Editing a minibinder against an archaeal ArsR family regulator

The target is an ArsR family transcriptional regulator from Candidatus Woesearchaeota, or possibly one domain of it.

Target sequence: MERRSKDQIIKEIIKILEKGELSVNEIARKIKANWSTTNNALELLKGLEIVKEIITTPKIRIFRLIKKKG

The starting design is a helical minibinder of 93 residues: MSRKELAEAGLEILKEQQRALILNGGKPLSLAELLERLKQKKPEAARRIEEEGLSIKDVMRVAVEELKKAGRSSSFSASYWADHLASVLEASQ

Structure prediction before any mutation:
């Protein structure tokens, strides 16, 4: 938390999602953040319509970037 | 417009600004650009804001205030959004 700002975490998540769809756990592992930090950032990005949650089950949530090609 | 309607419109405006700050290298949209974005999501609210001559920044401020109230009383999510969106309001000129 204290090592990176919330903005830095958000930018890292966007960068790794450019490569494809990832679960919350996969994202947390890749950005080296705990699950809660990762989940909060993803909920923000979802509310901002930058990512979308394409799979939602009790055991797994998968996210992708929303394409902006009009 | 009721305070609830103002807060809902202001939240959408703040979200568009935060989206721009994240995606456009930190360059905020102008208040006029934000109003145009609101027309796409909430056209009736945008129309009433124009008709009533309301300040876009005051509408955004109402939304931040309501979110801070909700965050103080109930939820970590509301507090998290309030932090981010208060910064967005301060970045808007």
């Amino acid at each position: 938390m204290e090592r990176r700002s919330k903005d830095q975490i958000i930018k890292e998540i966007i960068k790794i999602l450019e490569k494809g769809e990832l679960s919350v756990n996969e994202i947390a592992r890749k950005i080296k953040a705990n699950w809660s930090t990762t989940n909060n950032a993803l909920e923000l990005l979802k509310g901002l319509e930058i990512v979308k949650e394409i799979i939602t089950t009790p055991k797994i949530r998968i996210f992708r970037l929303i394409k902006k090609k009009g | 417009m009721s305070r609830k309607e103002l807060a809902e419109a202001g939240l959408e405006i703040l979200k568009e600004q935060q989206r721009a700050l994240i995606l456009n290298g930190g360059k905020p949209l102008s208040l006029a650009e934000l109003l145009e974005r609101l027309k796409q999501k909430k056209p009736e609210a945008a129309r009433r804001i124009e008709e009533e001559g309301l300040s876009i920044k005051d509408v955004m401020r109402v939304a931040v205030e309501e979110l801070k109230k909700a965050g103080r009383s109930s939820s970590f999510s509301a507090s998290y959004w309030a932090d981010h969106l208060a910064s967005v309001l301060e970045a808007s000129q």

The site is a largely helical surface, where target I10, L44, G47, L48 and I50 form a nonpolar patch bordered by K6, N40, E43 and E49. The binder meets it mainly with helix 1, which carries K15, Q18, R19, I22 and L23, and helix 5, which carries Y80, W81 and H84. Binder K41, in helix 2, adds a salt bridge to target E49.

All structures and outcomes here, whether gains, losses or ties, are computational predictions and have not been measured. Each variant is compared with the parent sequence, meaning the best design up to that point.

The first variant, H84T, ranks better than the starting design. The histidine in helix 5 lies against target K6 and L44, while the threonine keeps only the contact with L44. Contacts alone do not explain the gain, though a compact, neutral side chain may sit more easily beside the lysine. T84 enters the parent sequence.

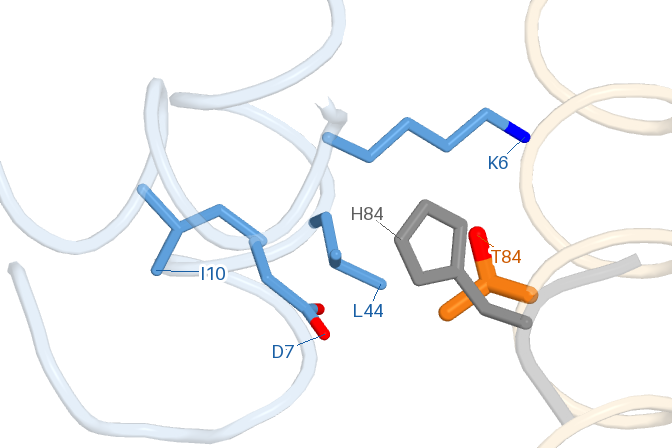
H84T with target K6, D7, I10 and L44, showing the old side chain in gray, the new one in orange and the target's residues in blue. The close-ups each come from a single predicted structure, whose polar contacts are dashed; a bond that most other predictions lack is treated as absent in the text.

With K15N, computed binding goes down sharply. The lysine in helix 1 rests against target L48, presumably through its hydrocarbon stem, and with asparagine the complex can no longer be modelled reliably. A short polar amide is probably a poor cover for a leucine. The parent sequence keeps K15.

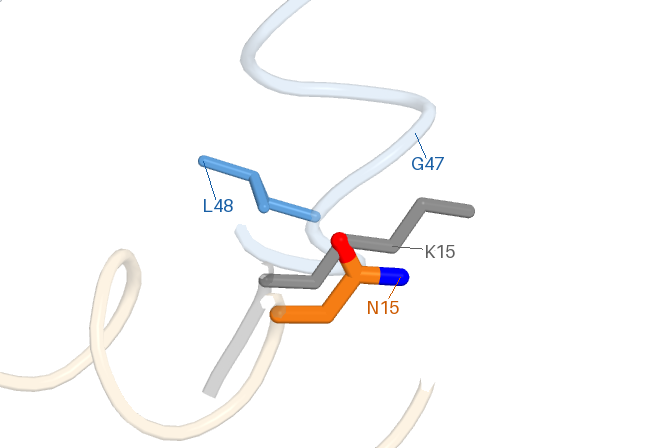
K15N beside target G47 and L48.

K15R, at the same position, also ranks far worse and yields no dependable model. Arginine retains both length and positive charge, so these are evidently not enough. Lysine's slender, flexible chain may fit beside target L48 in a way that neither an amide nor a broad guanidinium group can, and it stays.

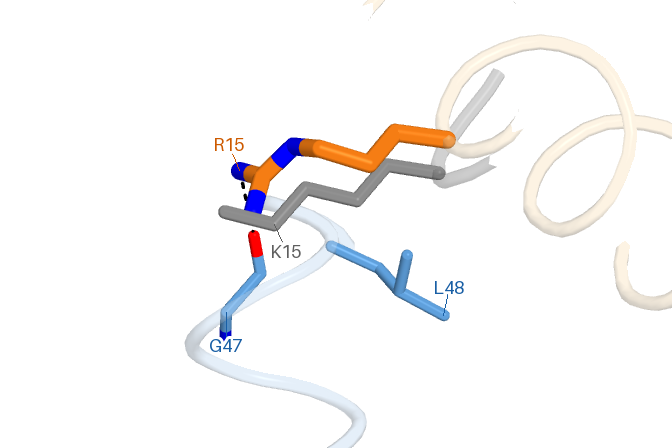
K15R beside target G47 and L48.

The double edit Q18A/W81F is far superior by the score. In helix 1, alanine touches target L48 as glutamine did, and in helix 5, phenylalanine covers target L44, G47 and L48 as tryptophan did. Binder K15 gains a salt bridge to target E49, although binder E12 also comes near that like charge. Smaller side chains may let the two helices settle more closely around L48, but this variant cannot divide the credit between the edits. Both are carried forward.

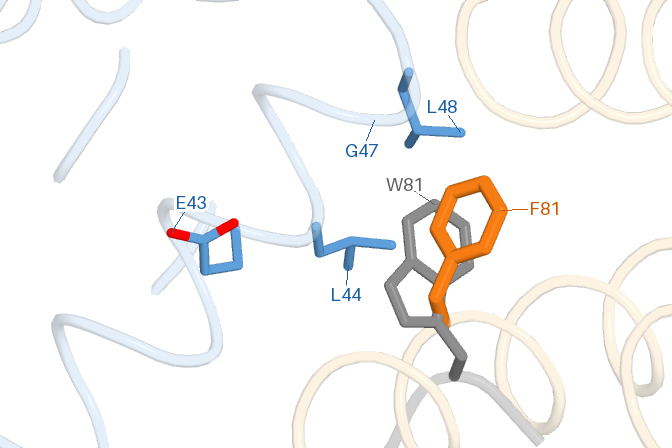
W81F, one edit of the pair, with target E43, L44, G47 and L48.

I22V ranks worse. This helix 1 residue contacts target I10 and I50 whether it is isoleucine or valine. Valine is one carbon shorter, so it probably fills the space between those two nonpolar side chains less completely. I22 is retained.

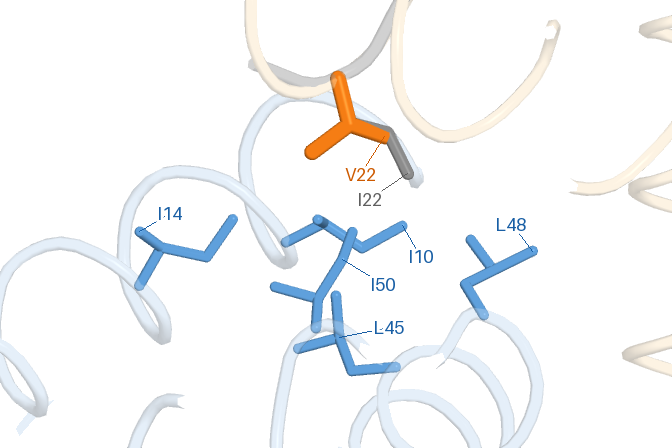
I22V among target I10, I14, L45, L48 and I50.

Computed binding goes up with F76P. The phenylalanine in helix 5 leans on target N40, which the proline only grazes. Its neighbor, binder S77, now lies against N40 and forms a backbone hydrogen bond with it. Removing the ring plausibly lets this part of the helix approach the asparagine, exchanging an aromatic contact for one better suited to an amide. P76 joins the parent sequence.

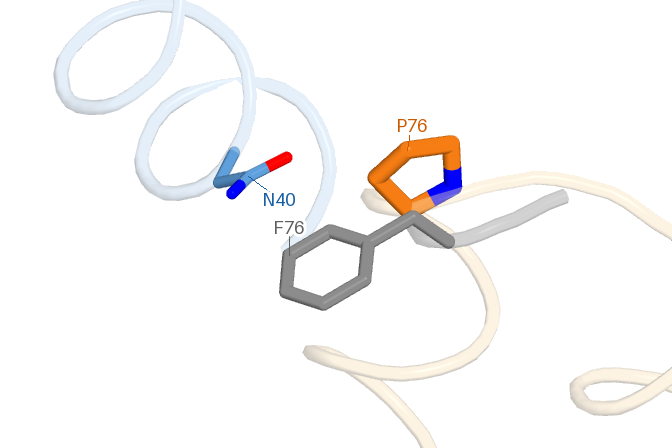
F76P next to target N40.

The binder edit K68E leaves the ranking essentially unchanged. Neither lysine nor glutamate at this helix 4 position makes lasting contact with the target, which probably explains why even a charge reversal goes unnoticed. The edit is not adopted.

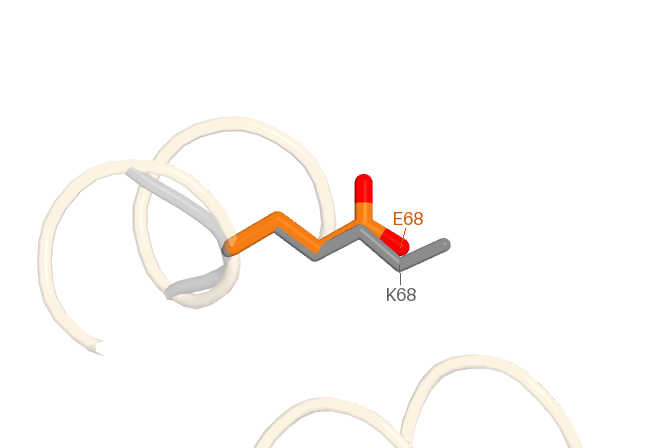
Binder K68E, with no target residue near enough to be drawn.

S77A also scores level with the parent sequence. Alanine gives up the serine's packing against target N40 but preserves the backbone hydrogen bond to it and the contact with target E43. The hydroxyl therefore seems dispensable at this point in helix 5. With nothing gained, S77 stays.

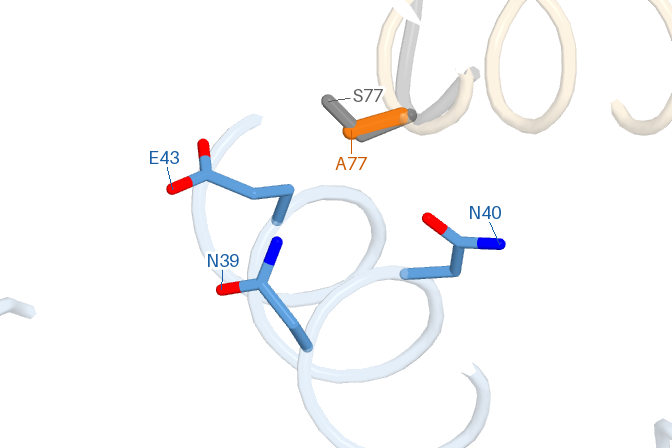
S77A with target N39, N40 and E43.

L85V is inferior by the score. Both side chains only brush target L48, so the contacts offer little explanation. Valine is less favorable in a helix than leucine and may weaken the binder's own packing around helix 5. The leucine remains.

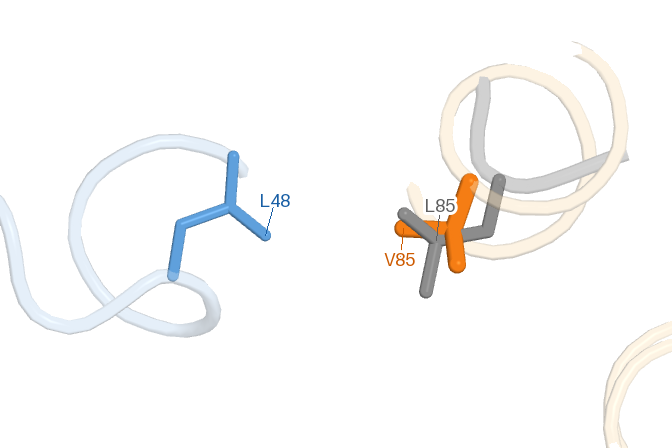
L85V near target L48.

For R19K, computed binding goes down. The arginine in helix 1 lies across target L48 and I50 and donates a hydrogen bond to the backbone of L48. Lysine keeps the nonpolar contacts and avoids arginine's close approach to the positive target K68, but it loses the hydrogen bond. That bond appears to be worth more than the relief of repulsion, and R19 is kept.

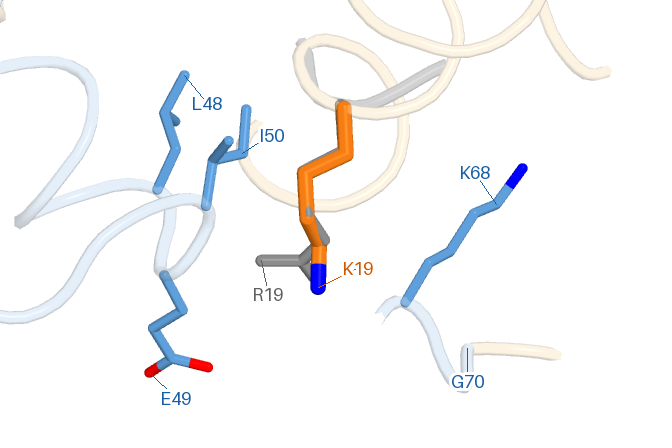
R19K with target L48, E49, I50, K68 and G70.

I22A/Y80R ranks far worse, and the binder can no longer be placed on the target with any certainty. In the parent sequence, I22 contacts target I10 and I50, while Y80 in helix 5 spans target K6, N40 and L44. Alanine removes nonpolar bulk from one helix, and arginine puts a positive charge near K6 on the other. Either could be responsible, and both are discarded.

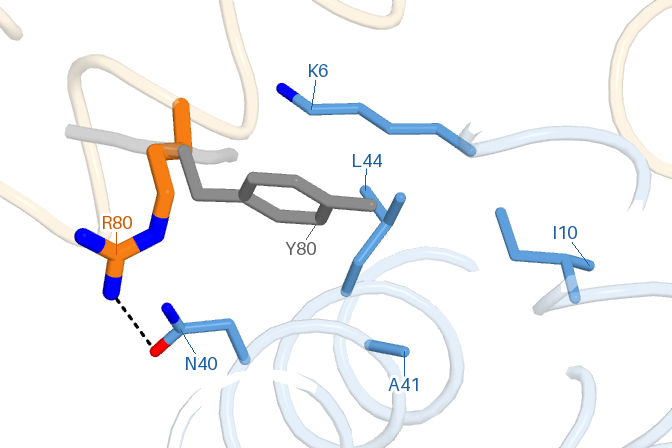
Y80R, one edit of the pair, with target K6, I10, N40, A41 and L44.

P28S makes no appreciable difference to the score. The position lies in a binder loop, and neither residue engages the target consistently. The loop seems to tolerate losing the rigidity of proline, but the parent sequence is left as it is.

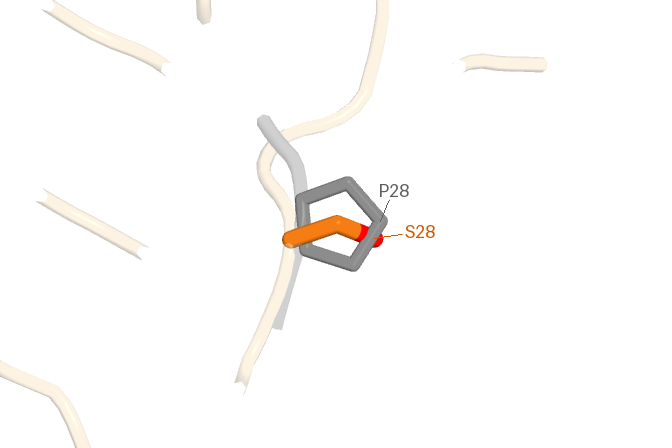
P28S, with no target residue within drawing range.

F81I ranks about even with the parent sequence. Where the ring covers target L44, G47 and L48, isoleucine contacts E43 and L44. Binder S77 trades its packing against target N40 for an additional hydrogen bond to it, and binder Y80 reaches target A41. Meanwhile target E49 loses both its salt bridge with binder K15 and its unfavorable proximity to binder E12. These shifts may roughly cancel, suggesting that position 81 need not be aromatic. F81 stays.

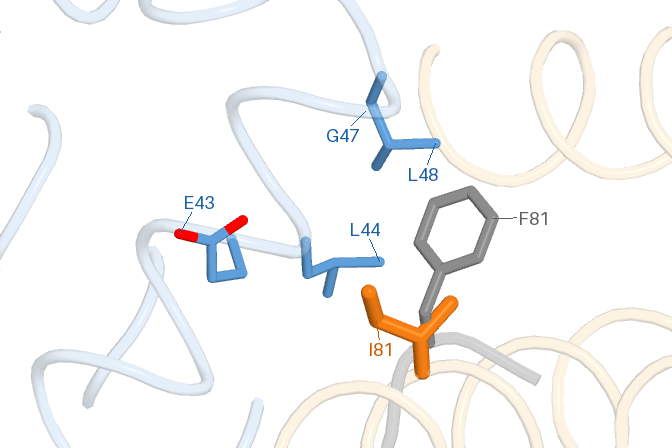
F81I with target E43, L44, G47 and L48.

S77N ranks worse. Asparagine still touches target E43 but loses the packing and the backbone hydrogen bond at target N40. Contacts also disappear between binder Y80 and target N40, binder K15 and target L48, and binder I22 and target I10. Since serine and alanine both fit, the likely problem is size, with the larger side chain nudging the whole binder out of place. The edit is dropped.

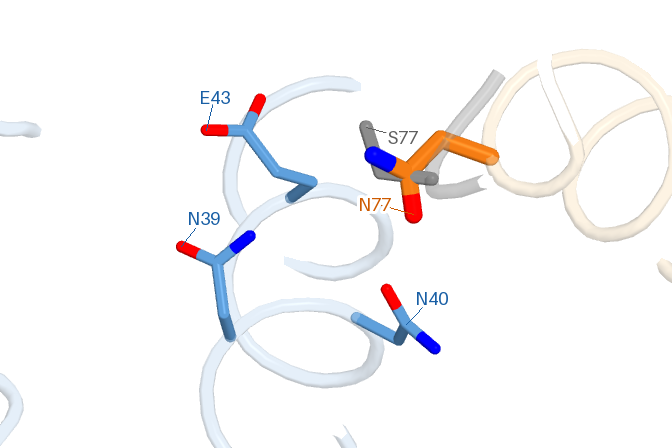
S77N with target N39, N40 and E43.

With M1L/Y80L, computed binding goes down. The first residue has no persistent target contact in either form. Leucine at position 80 still meets target K6 and N40 but no longer reaches L44; binder S77 also lets go of N40, and binder K15 of L48. Losing the broad tyrosine ring is the more plausible cause, although the edits are not tested apart. Neither is kept.

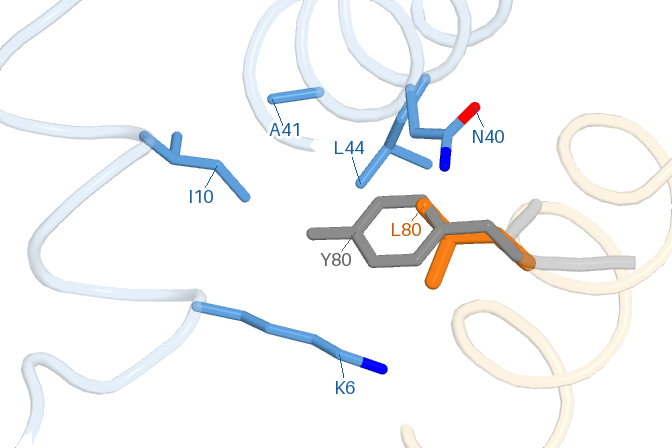
Y80L, one edit of the pair, with target K6, I10, N40, A41 and L44.

F81W, which restores the original tryptophan, is far inferior by the score. The larger ring covers the same target L44, G47 and L48. Binder R19 gains a hydrogen bond to the backbone of target E49 and binder Y80 reaches target A41, but binder S77 leaves target E43, and binder K15 and E12 both move away from E49. The lost salt bridge is unlikely to be the whole explanation, because F81I loses it without penalty. More probably, tryptophan is too bulky for this spot. F81 is retained, and this reversal suggests that W81F contributed to the earlier paired gain, while the effect of Q18A alone remains unknown.

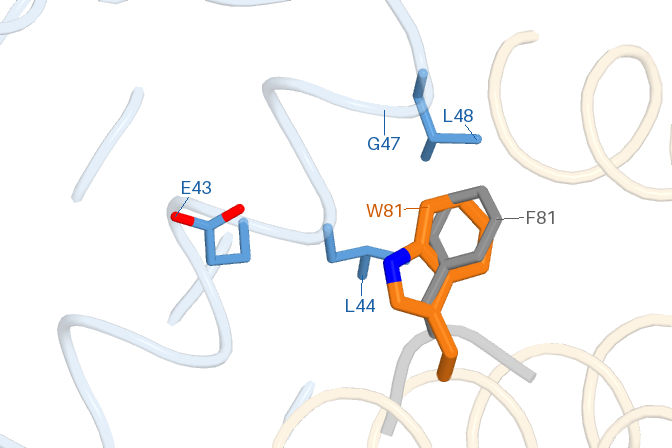
F81W with target E43, L44, G47 and L48.

The best design overall carries Q18A/F76P/W81F/H84T and ranks far better than the starting design. Its interface is modelled with confidence, and in this model binder T84 also forms a hydrogen bond with target K6.

Final sequence: MSRKELAEAGLEILKEQARALILNGGKPLSLAELLERLKQKKPEAARRIEEEGLSIKDVMRVAVEELKKAGRSSSPSASYFADTLASVLEASQ

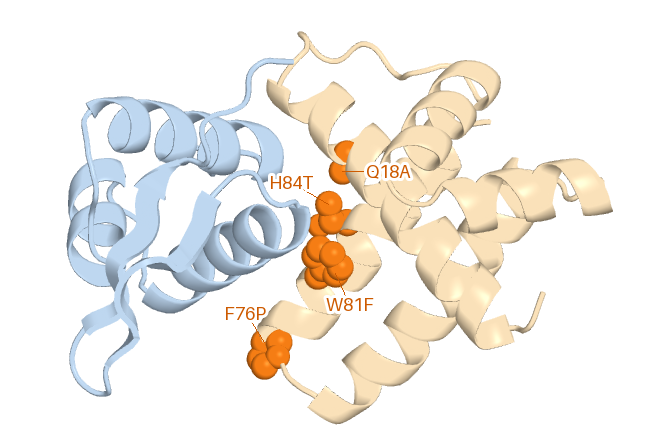
The whole final complex, with the target in pale blue, the binder in pale orange and the side chains that differ from the start as orange spheres.

The predictions favor a binder that covers the target's nonpolar patch with closely fitted side chains from two helices. On helix 1, they favor lysine at 15 beside target L48 and E49, arginine at 19 to reach the backbone of L48, and isoleucine at 22 against target I10 and I50. Alanine is accommodated at 18. On helix 5, they favor proline at 76 and a small serine or alanine at 77, which allow the backbone hydrogen bond to target N40. Position 81 takes a medium-sized nonpolar residue, phenylalanine or isoleucine, over target L44, with threonine at 84 and leucine at 85 close by. Tyrosine is the best-supported choice at 80, although it is only ever replaced alongside another edit.

The predictions argue against excess bulk on helix 5, such as tryptophan at 81 or asparagine at 77, and against shortening to valine at 22 or 85. They also disfavor asparagine at 15, and exchanging lysine and arginine at either 15 or 19, where matching the charge is not enough. The edits tried away from the interface, at binder positions 28 and 68, leave computed binding about where it was.